# Mutating a nanobody against an XRE family transcriptional regulator

The target was an XRE family transcriptional regulator from Bacillota: MTKETIAEKLLKLRSKKPRYEVAKEVGISLSALQMYENGQRIPRDDIKVRIANYYKVSVEAIFFDTKPHESCGSNEERRKTS

The starting nanobody, numbered sequentially along the chain: EVQLVESGGGLVQPGGSLRLSCAASGSISNAIYEAWYRQAPGKGRELVAGILFGITIHYADSVKGRFTISRDNAKNTLYLQMNSLRPEDTAVYYCAFLLDDSSTGIPKYYWGQGTLVTVSS

The two are predicted to dock like this:
Amino acid sequence: MTKETIAEKLLKLRSKKPRYEVAKEVGISLSALQMYENGQRIPRDDIKVRIANYYKVSVEAIFFDTKPHESCGSNEERRKTS
Amino acid sequence: EVQLVESGGGLVQPGGSLRLSCAASGSISNAIYEAWYRQAPGKGRELVAGILFGITIHYADSVKGRFTISRDNAKNTLYLQMNSLRPEDTAVYYCAFLLDDSSTGIPKYYWGQGTLVTVSS
């Protein structure tokens, strides 16, 4: 997973929540969160878990490349074939 | 406000199958995250399976190869197909959606009320 792909996911997950609020709840500095969201740094594994737990999303979904399940792929395949 | 209606729970023998459904009253096609969680008696709530941005799927290690999460956009419904069920799968299962709140733009979780799955001989 590239730093840019991770950053994009983190920005979408935070959406319009204040960055300082997320950093506080995750237990990281504001500058660290900014680096993750700007694509400048990938979090260490313990921080990955804290971020995933905060958003209640799996670590793998955010920080690792996994292919969509066929049902989700069926939606995209349906659009491609129609 | 999105309302979630879960169904498909019940009593089943070990090795059996169930399909859980979670029908949403509003559109879920643009959900940030869609997931099934479960909570066994005396334990914390744990993630079972999830779909991030409608693309990235993950399963808990304990259910990989036995459970399948899927979404039907036309029916606005999230499914969990549970095969080869075991007594340790006994829990209340909850569907959850992370959606942007239309008034604030801040993501908000919406939770179902839960459906009980009991795996017992």

Every structure here was computed, and every binding outcome was inferred from those models rather than measured.

1. The first mutant combined F53W and H58N in CDR2, where neither original residue had definable contacts because the starting nanobody had no reliable pose. It was predicted to perform worse than the start. Its placement was just as uncertain, leaving no structural explanation, and both mutations were dropped.

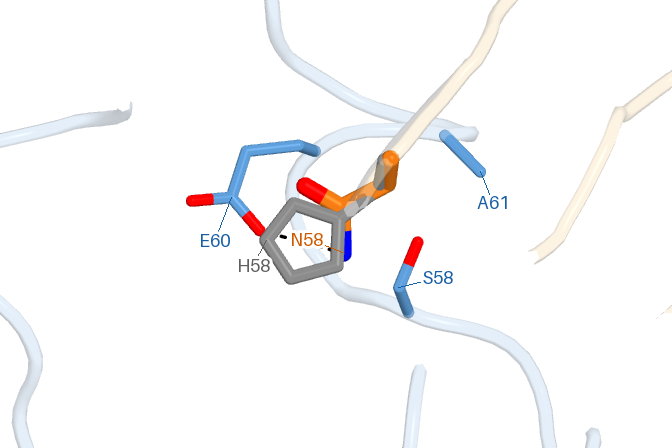
H58N near target S58, E60 and A61, with the old binder overlaid on the new pose (old side chain gray, new orange, target residues blue). Dashes in these pictures mark polar contacts in a single prediction; the discussion ignores those that don't recur across predictions.

2. H58S changed the same histidine on its own. With serine in place, predicted affinity was much higher, and this became the working design. A defined pose emerged, with the serine hydrogen-bonding to the target's S58 and lying against its E60. A small hydroxyl side chain probably fitted where the imidazole was too bulky.

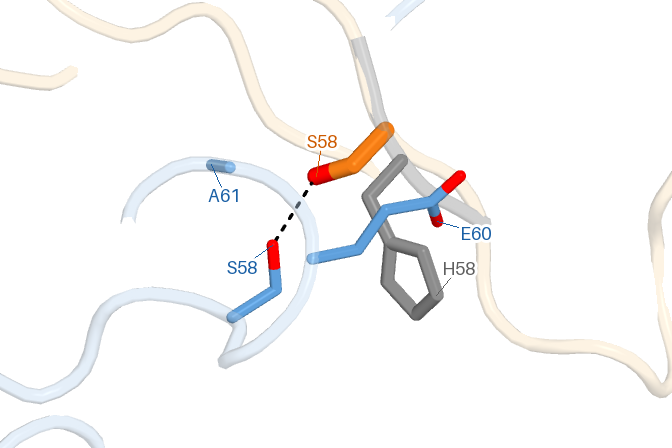
H58S beside target S58, E60 and A61.

3. P107V and Y109L altered CDR3, where the proline rested on target S15 and the tyrosine lay against target K56, hydrogen-bonding to the backbone of Y55 and K56. The pair brought a steep decline in predicted binding. The model could no longer place the binder. Losing either the proline's rigidity or the tyrosine's hydroxyl could have been responsible.

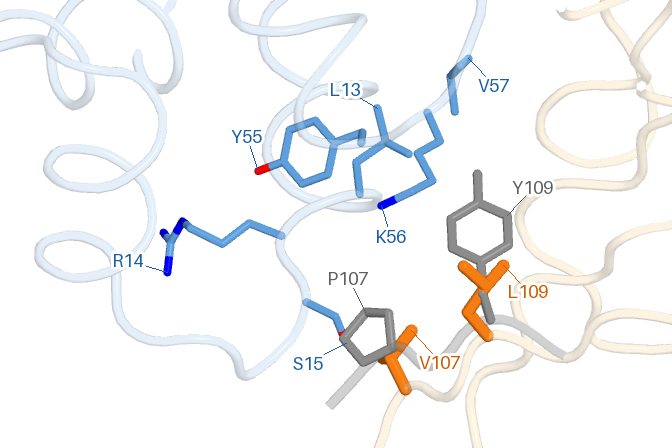
P107V and Y109L overlaid on the earlier pose, near target R14, S15, Y55 and K56.

4. Y33H replaced a CDR1 tyrosine touching target V57, while I55E replaced a CDR2 residue with no persistent contact. Predicted affinity was greatly improved, and both were carried forward. H33 still touched V57 and E55 made no lasting contact, but framework residues L47 and W111 now reached target V57 and K56, respectively. The smaller ring may have allowed closer seating, or the glutamate may have suited this lysine-rich surface; the two were not separated.

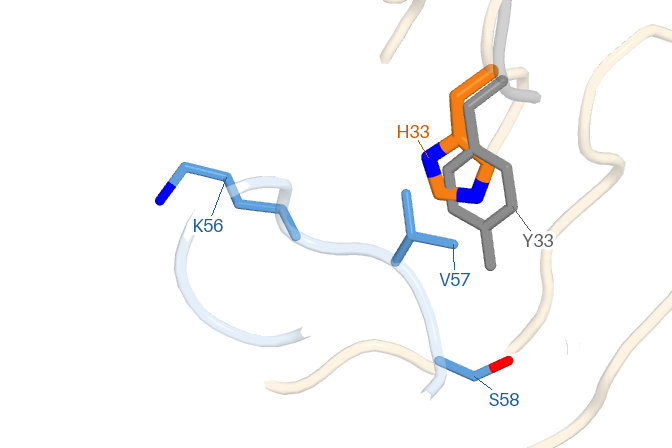
Y33H with target K56, V57 and S58.

5. I106H changed a CDR3 residue lying against target K17. The prediction was that binding fell sharply. Yet the histidine touched both K16 and K17, and binder F53 gained target L13, so the contacts did not explain the loss. Isoleucine may simply be a better partner for a lysine's aliphatic stem.

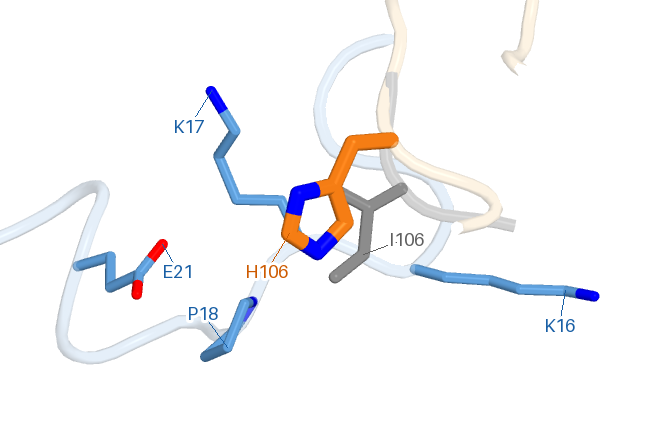
I106H among target K16, K17, P18 and E21.

6. D100H replaced the CDR3 aspartate that hydrogen-bonded to target S15. The modelled binder held on far more loosely than the working design. No credible pose remained, suggesting that the compact carboxylate mattered, both as an acceptor and perhaps as a negative charge near the target's lysines.

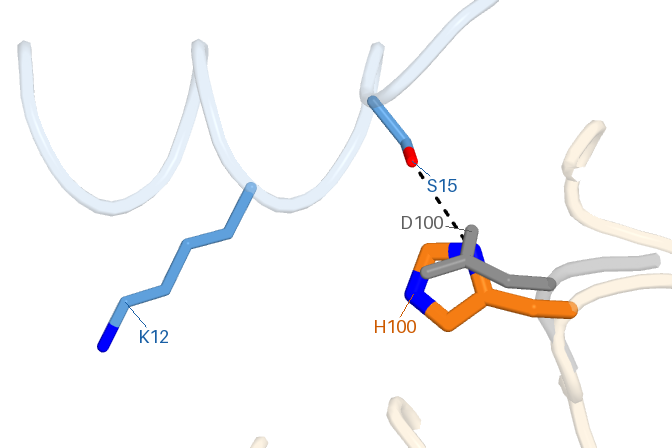
D100H near target K12 and S15.

7. F53L exchanged the CDR2 ring that leaned on target K9 and K12. This mutant was predicted to outperform the working design and took its place. Leucine kept both contacts, and its neighbour L52 gained target K9 and L13. Trimming the ring probably let the loop settle closer to that helix.

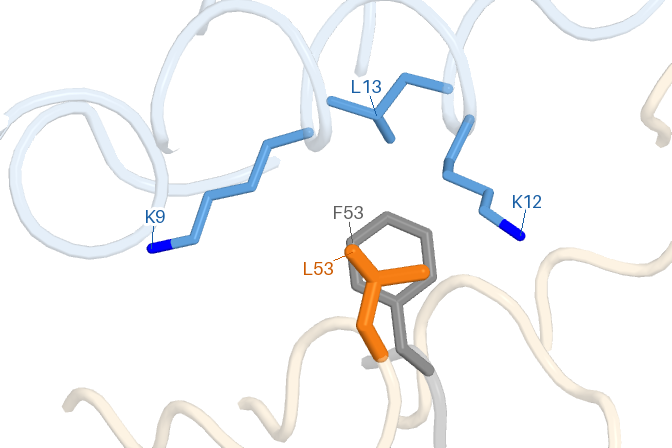
F53L against target K9, K12 and L13.

8. L52Q changed that neighbour, which was nestled among target K9, L13, V57, A61 and I62. With glutamine there, expected affinity was much lower. The binder lost its defined position, plausibly because a polar amide was poorly accommodated in a largely hydrophobic pocket.

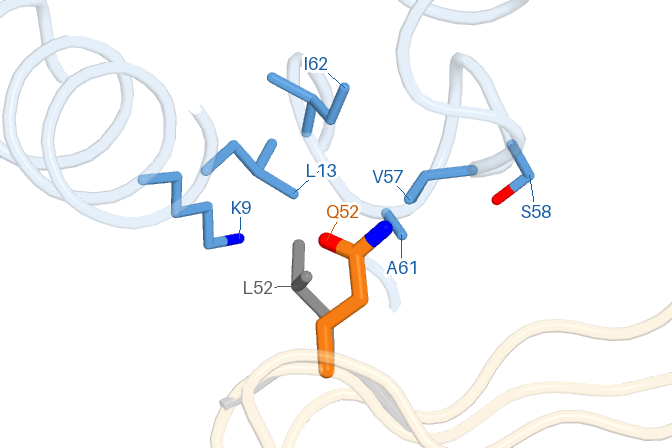
L52Q overlaid on the earlier pose, among target K9, L13, V57, A61 and I62.

9. L52Y and S58W put aromatic rings in place of the pocket leucine and the serine bonded to target S58. Together they produced a large drop in predicted binding. No dependable pose was found. Crowding was the likely cause, though it could have arisen at either site.

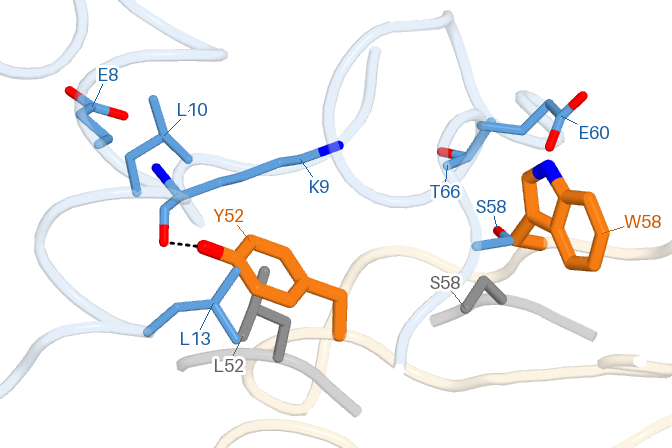
L52Y and S58W near target K9, L13, S58 and E60.

10. L52G removed the pocket side chain, and Y109W replaced the tyrosine bonded to the backbone of target Y55 and K56. Computed affinity was severely compromised. The docking became uncertain. Glycine would leave the pocket empty and tryptophan lacks the phenolic hydroxyl, so either might have sufficed.

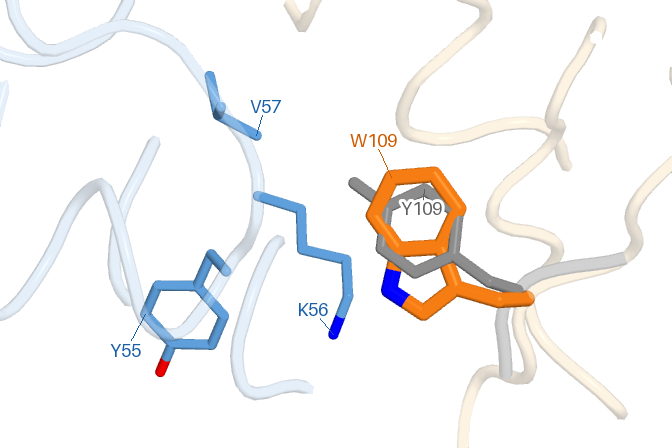
Y109W overlaid on the earlier pose, beside target Y55, K56 and V57.

11. I106V and Y109S shortened the CDR3 side chains resting on target K17 and K56, respectively. Binding was predicted to be far down. The model gave no trustworthy arrangement. Serine's hydroxyl probably could not reach the backbone as tyrosine's had, although the valine may also have contributed.

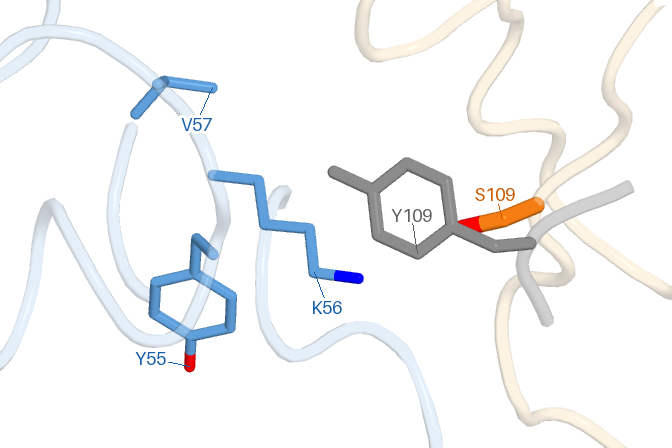
Y109S beside target Y55, K56 and V57.

12. L53I swapped the leucine on target K9 and K12 for its isomer. The binder was predicted to grip much more weakly than the working design. Even this modest change left the pose unresolved. Both phenylalanine and leucine had supported a pose, so branching at the β-carbon may have disturbed the loop or its fit against the lysines.

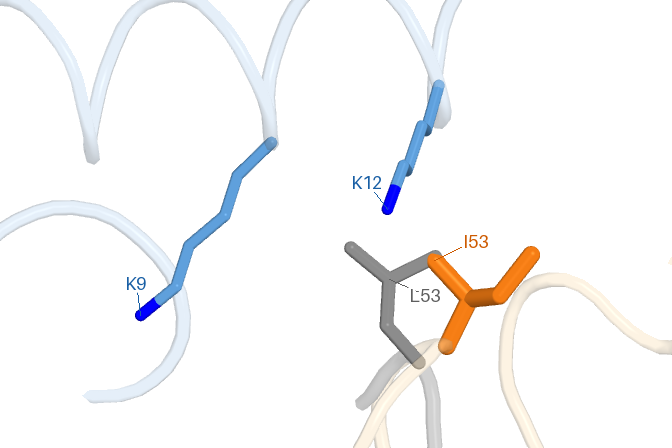
L53I near target K9 and K12.

13. L52K put a charge on the residue that contacted target K9, L13, V57, A61 and I62. In the prediction it performed far worse than the working design. The complex lost definition, consistent with the cost of burying a charge in a nonpolar pocket beside the target's own K9.

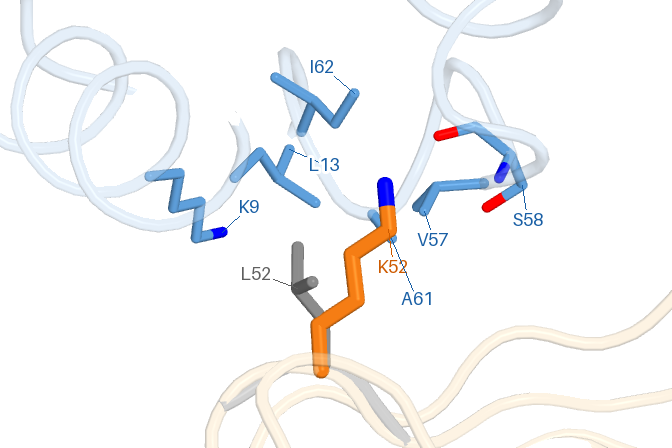
L52K overlaid on the earlier pose, among target K9, L13, V57, A61 and I62.

14. S58R lengthened the binder serine that hydrogen-bonded to target S58. With arginine in the sequence, computed affinity was far lower. No settled pose survived, although target E60 nearby might have offered a salt bridge. As with histidine and tryptophan, the side chain was probably too large.

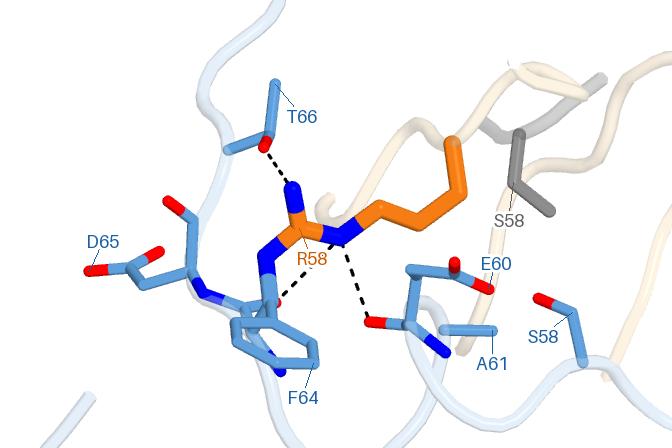
S58R near target S58, E60, A61 and D65.

15. T56R replaced a CDR2 threonine that hydrogen-bonded to target K9 and touched A61 and T66, while D100Y replaced the aspartate bonded to target S15. The result was a marked decline in predicted binding. The binder could not be placed with any certainty. Both mutations traded a short hydrogen-bonding group for a bulky one, and arginine might also have been repelled by K9, but their effects could not be separated.

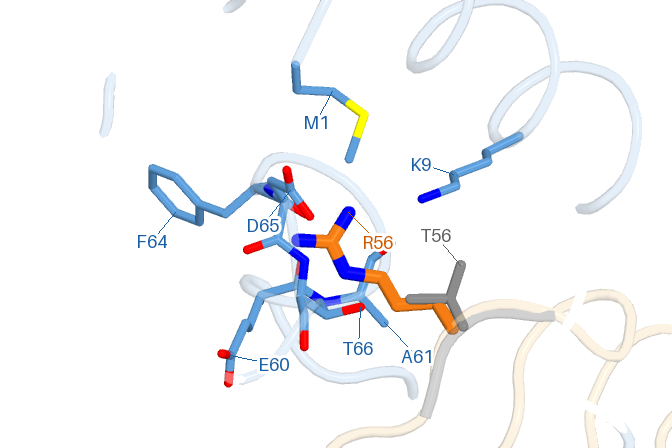
T56R overlaid on the earlier pose, near target K9, A61 and T66.

16. T56L changed only the threonine that met target K9, A61 and T66. Predicted affinity was badly compromised. The pose again became unreliable. Leucine is larger and cannot accept a hydrogen bond from K9, which suggested that the site needed something small and polar.

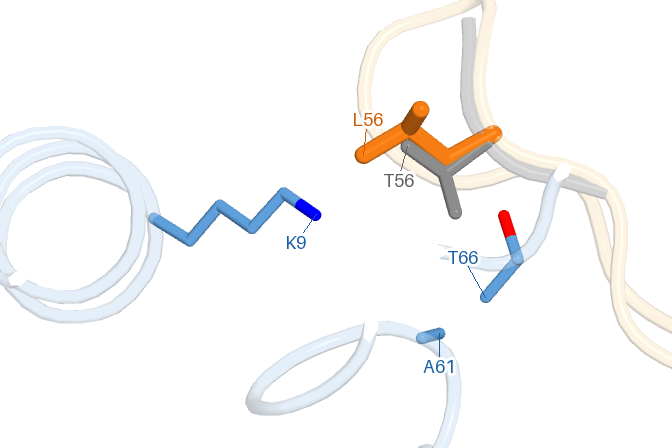
T56L overlaid on the earlier pose, beside target K9, A61 and T66.

17. H33Y and S58H restored two starting residues, replacing the histidine on target V57 and the serine bonded to target S58. The computed verdict was that binding dropped steeply. Y33 still touched V57, and H58 lay against target S58 and E60 without the hydrogen bond. Binder L47, T56 and W111 lost their respective contacts with V57, T66 and K56, as though one or both larger side chains propped the interface open.

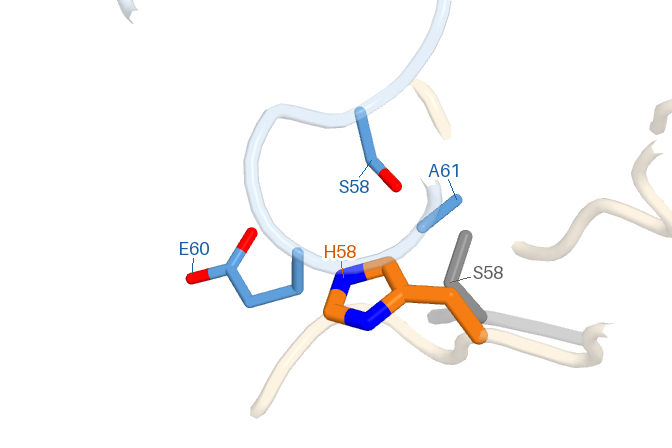
S58H beside target S58, E60 and A61.

18. Y109N changed only the tyrosine that lay along target K56 and bonded to the backbone of Y55 and K56. The mutant was expected to hold the target far more loosely than the working design. Asparagine made no stable contact, the pose shifted, and binder T56 and W111 lost target T66 and K56. The tyrosine thus appeared to be an anchor, needing both its ring and its reach.

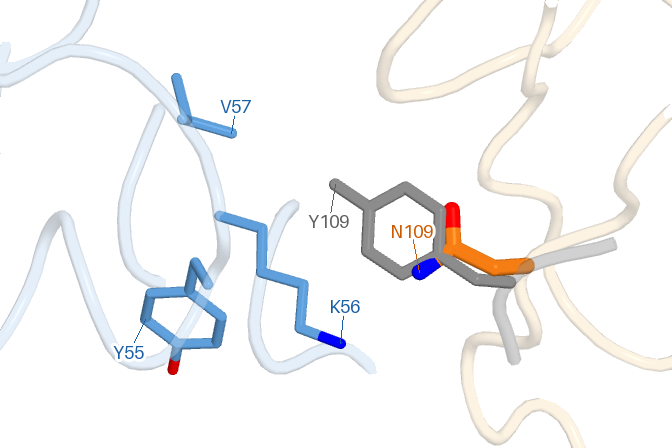
Y109N near target Y55, K56 and V57.

The best design overall was mutant 7, carrying Y33H, F53L, I55E and H58S. It had a confidently modelled interface and was predicted to bind far better than the start.

Its sequence: EVQLVESGGGLVQPGGSLRLSCAASGSISNAIHEAWYRQAPGKGRELVAGILLGETISYADSVKGRFTISRDNAKNTLYLQMNSLRPEDTAVYYCAFLLDDSSTGIPKYYWGQGTLVTVSS

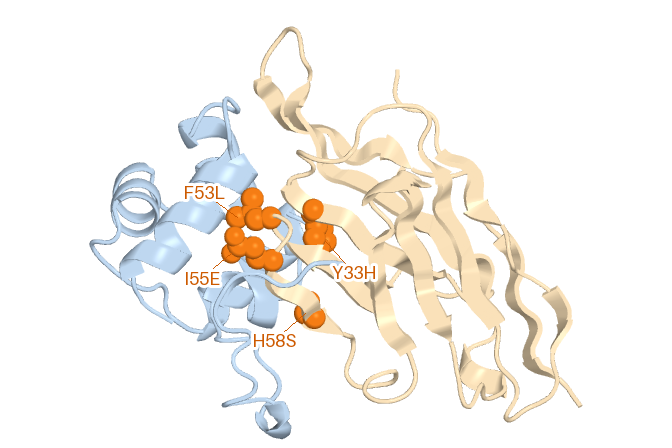
The final complex, with the target pale blue, the binder pale orange and the side chains that differ from the start as orange spheres.

The predictions favored an interface built around binder L52, in the hydrophobic pocket of target K9, L13, V57, A61 and I62, and binder Y109, against target K56 and the adjoining backbone. Around these they favored leucine at binder position 53 against the target's K9 and K12, and isoleucine at 106 against its K17. Short polar side chains were preferred for the hydrogen bonds: binder T56 to target K9, binder S58 to target S58, and binder D100 to target S15. H33 and E55 were favored as a pair. The framework also contributed in the final model, with Y37 and W111 on target K56, L47 on target V57, and K64 in a salt bridge with target E60, though none of these was mutated.

The models argued against polarity or charge at binder position 52, β-branching at 53, bulk at 56 and 58, histidine at 100 or 106, and giving up the tyrosine at 109.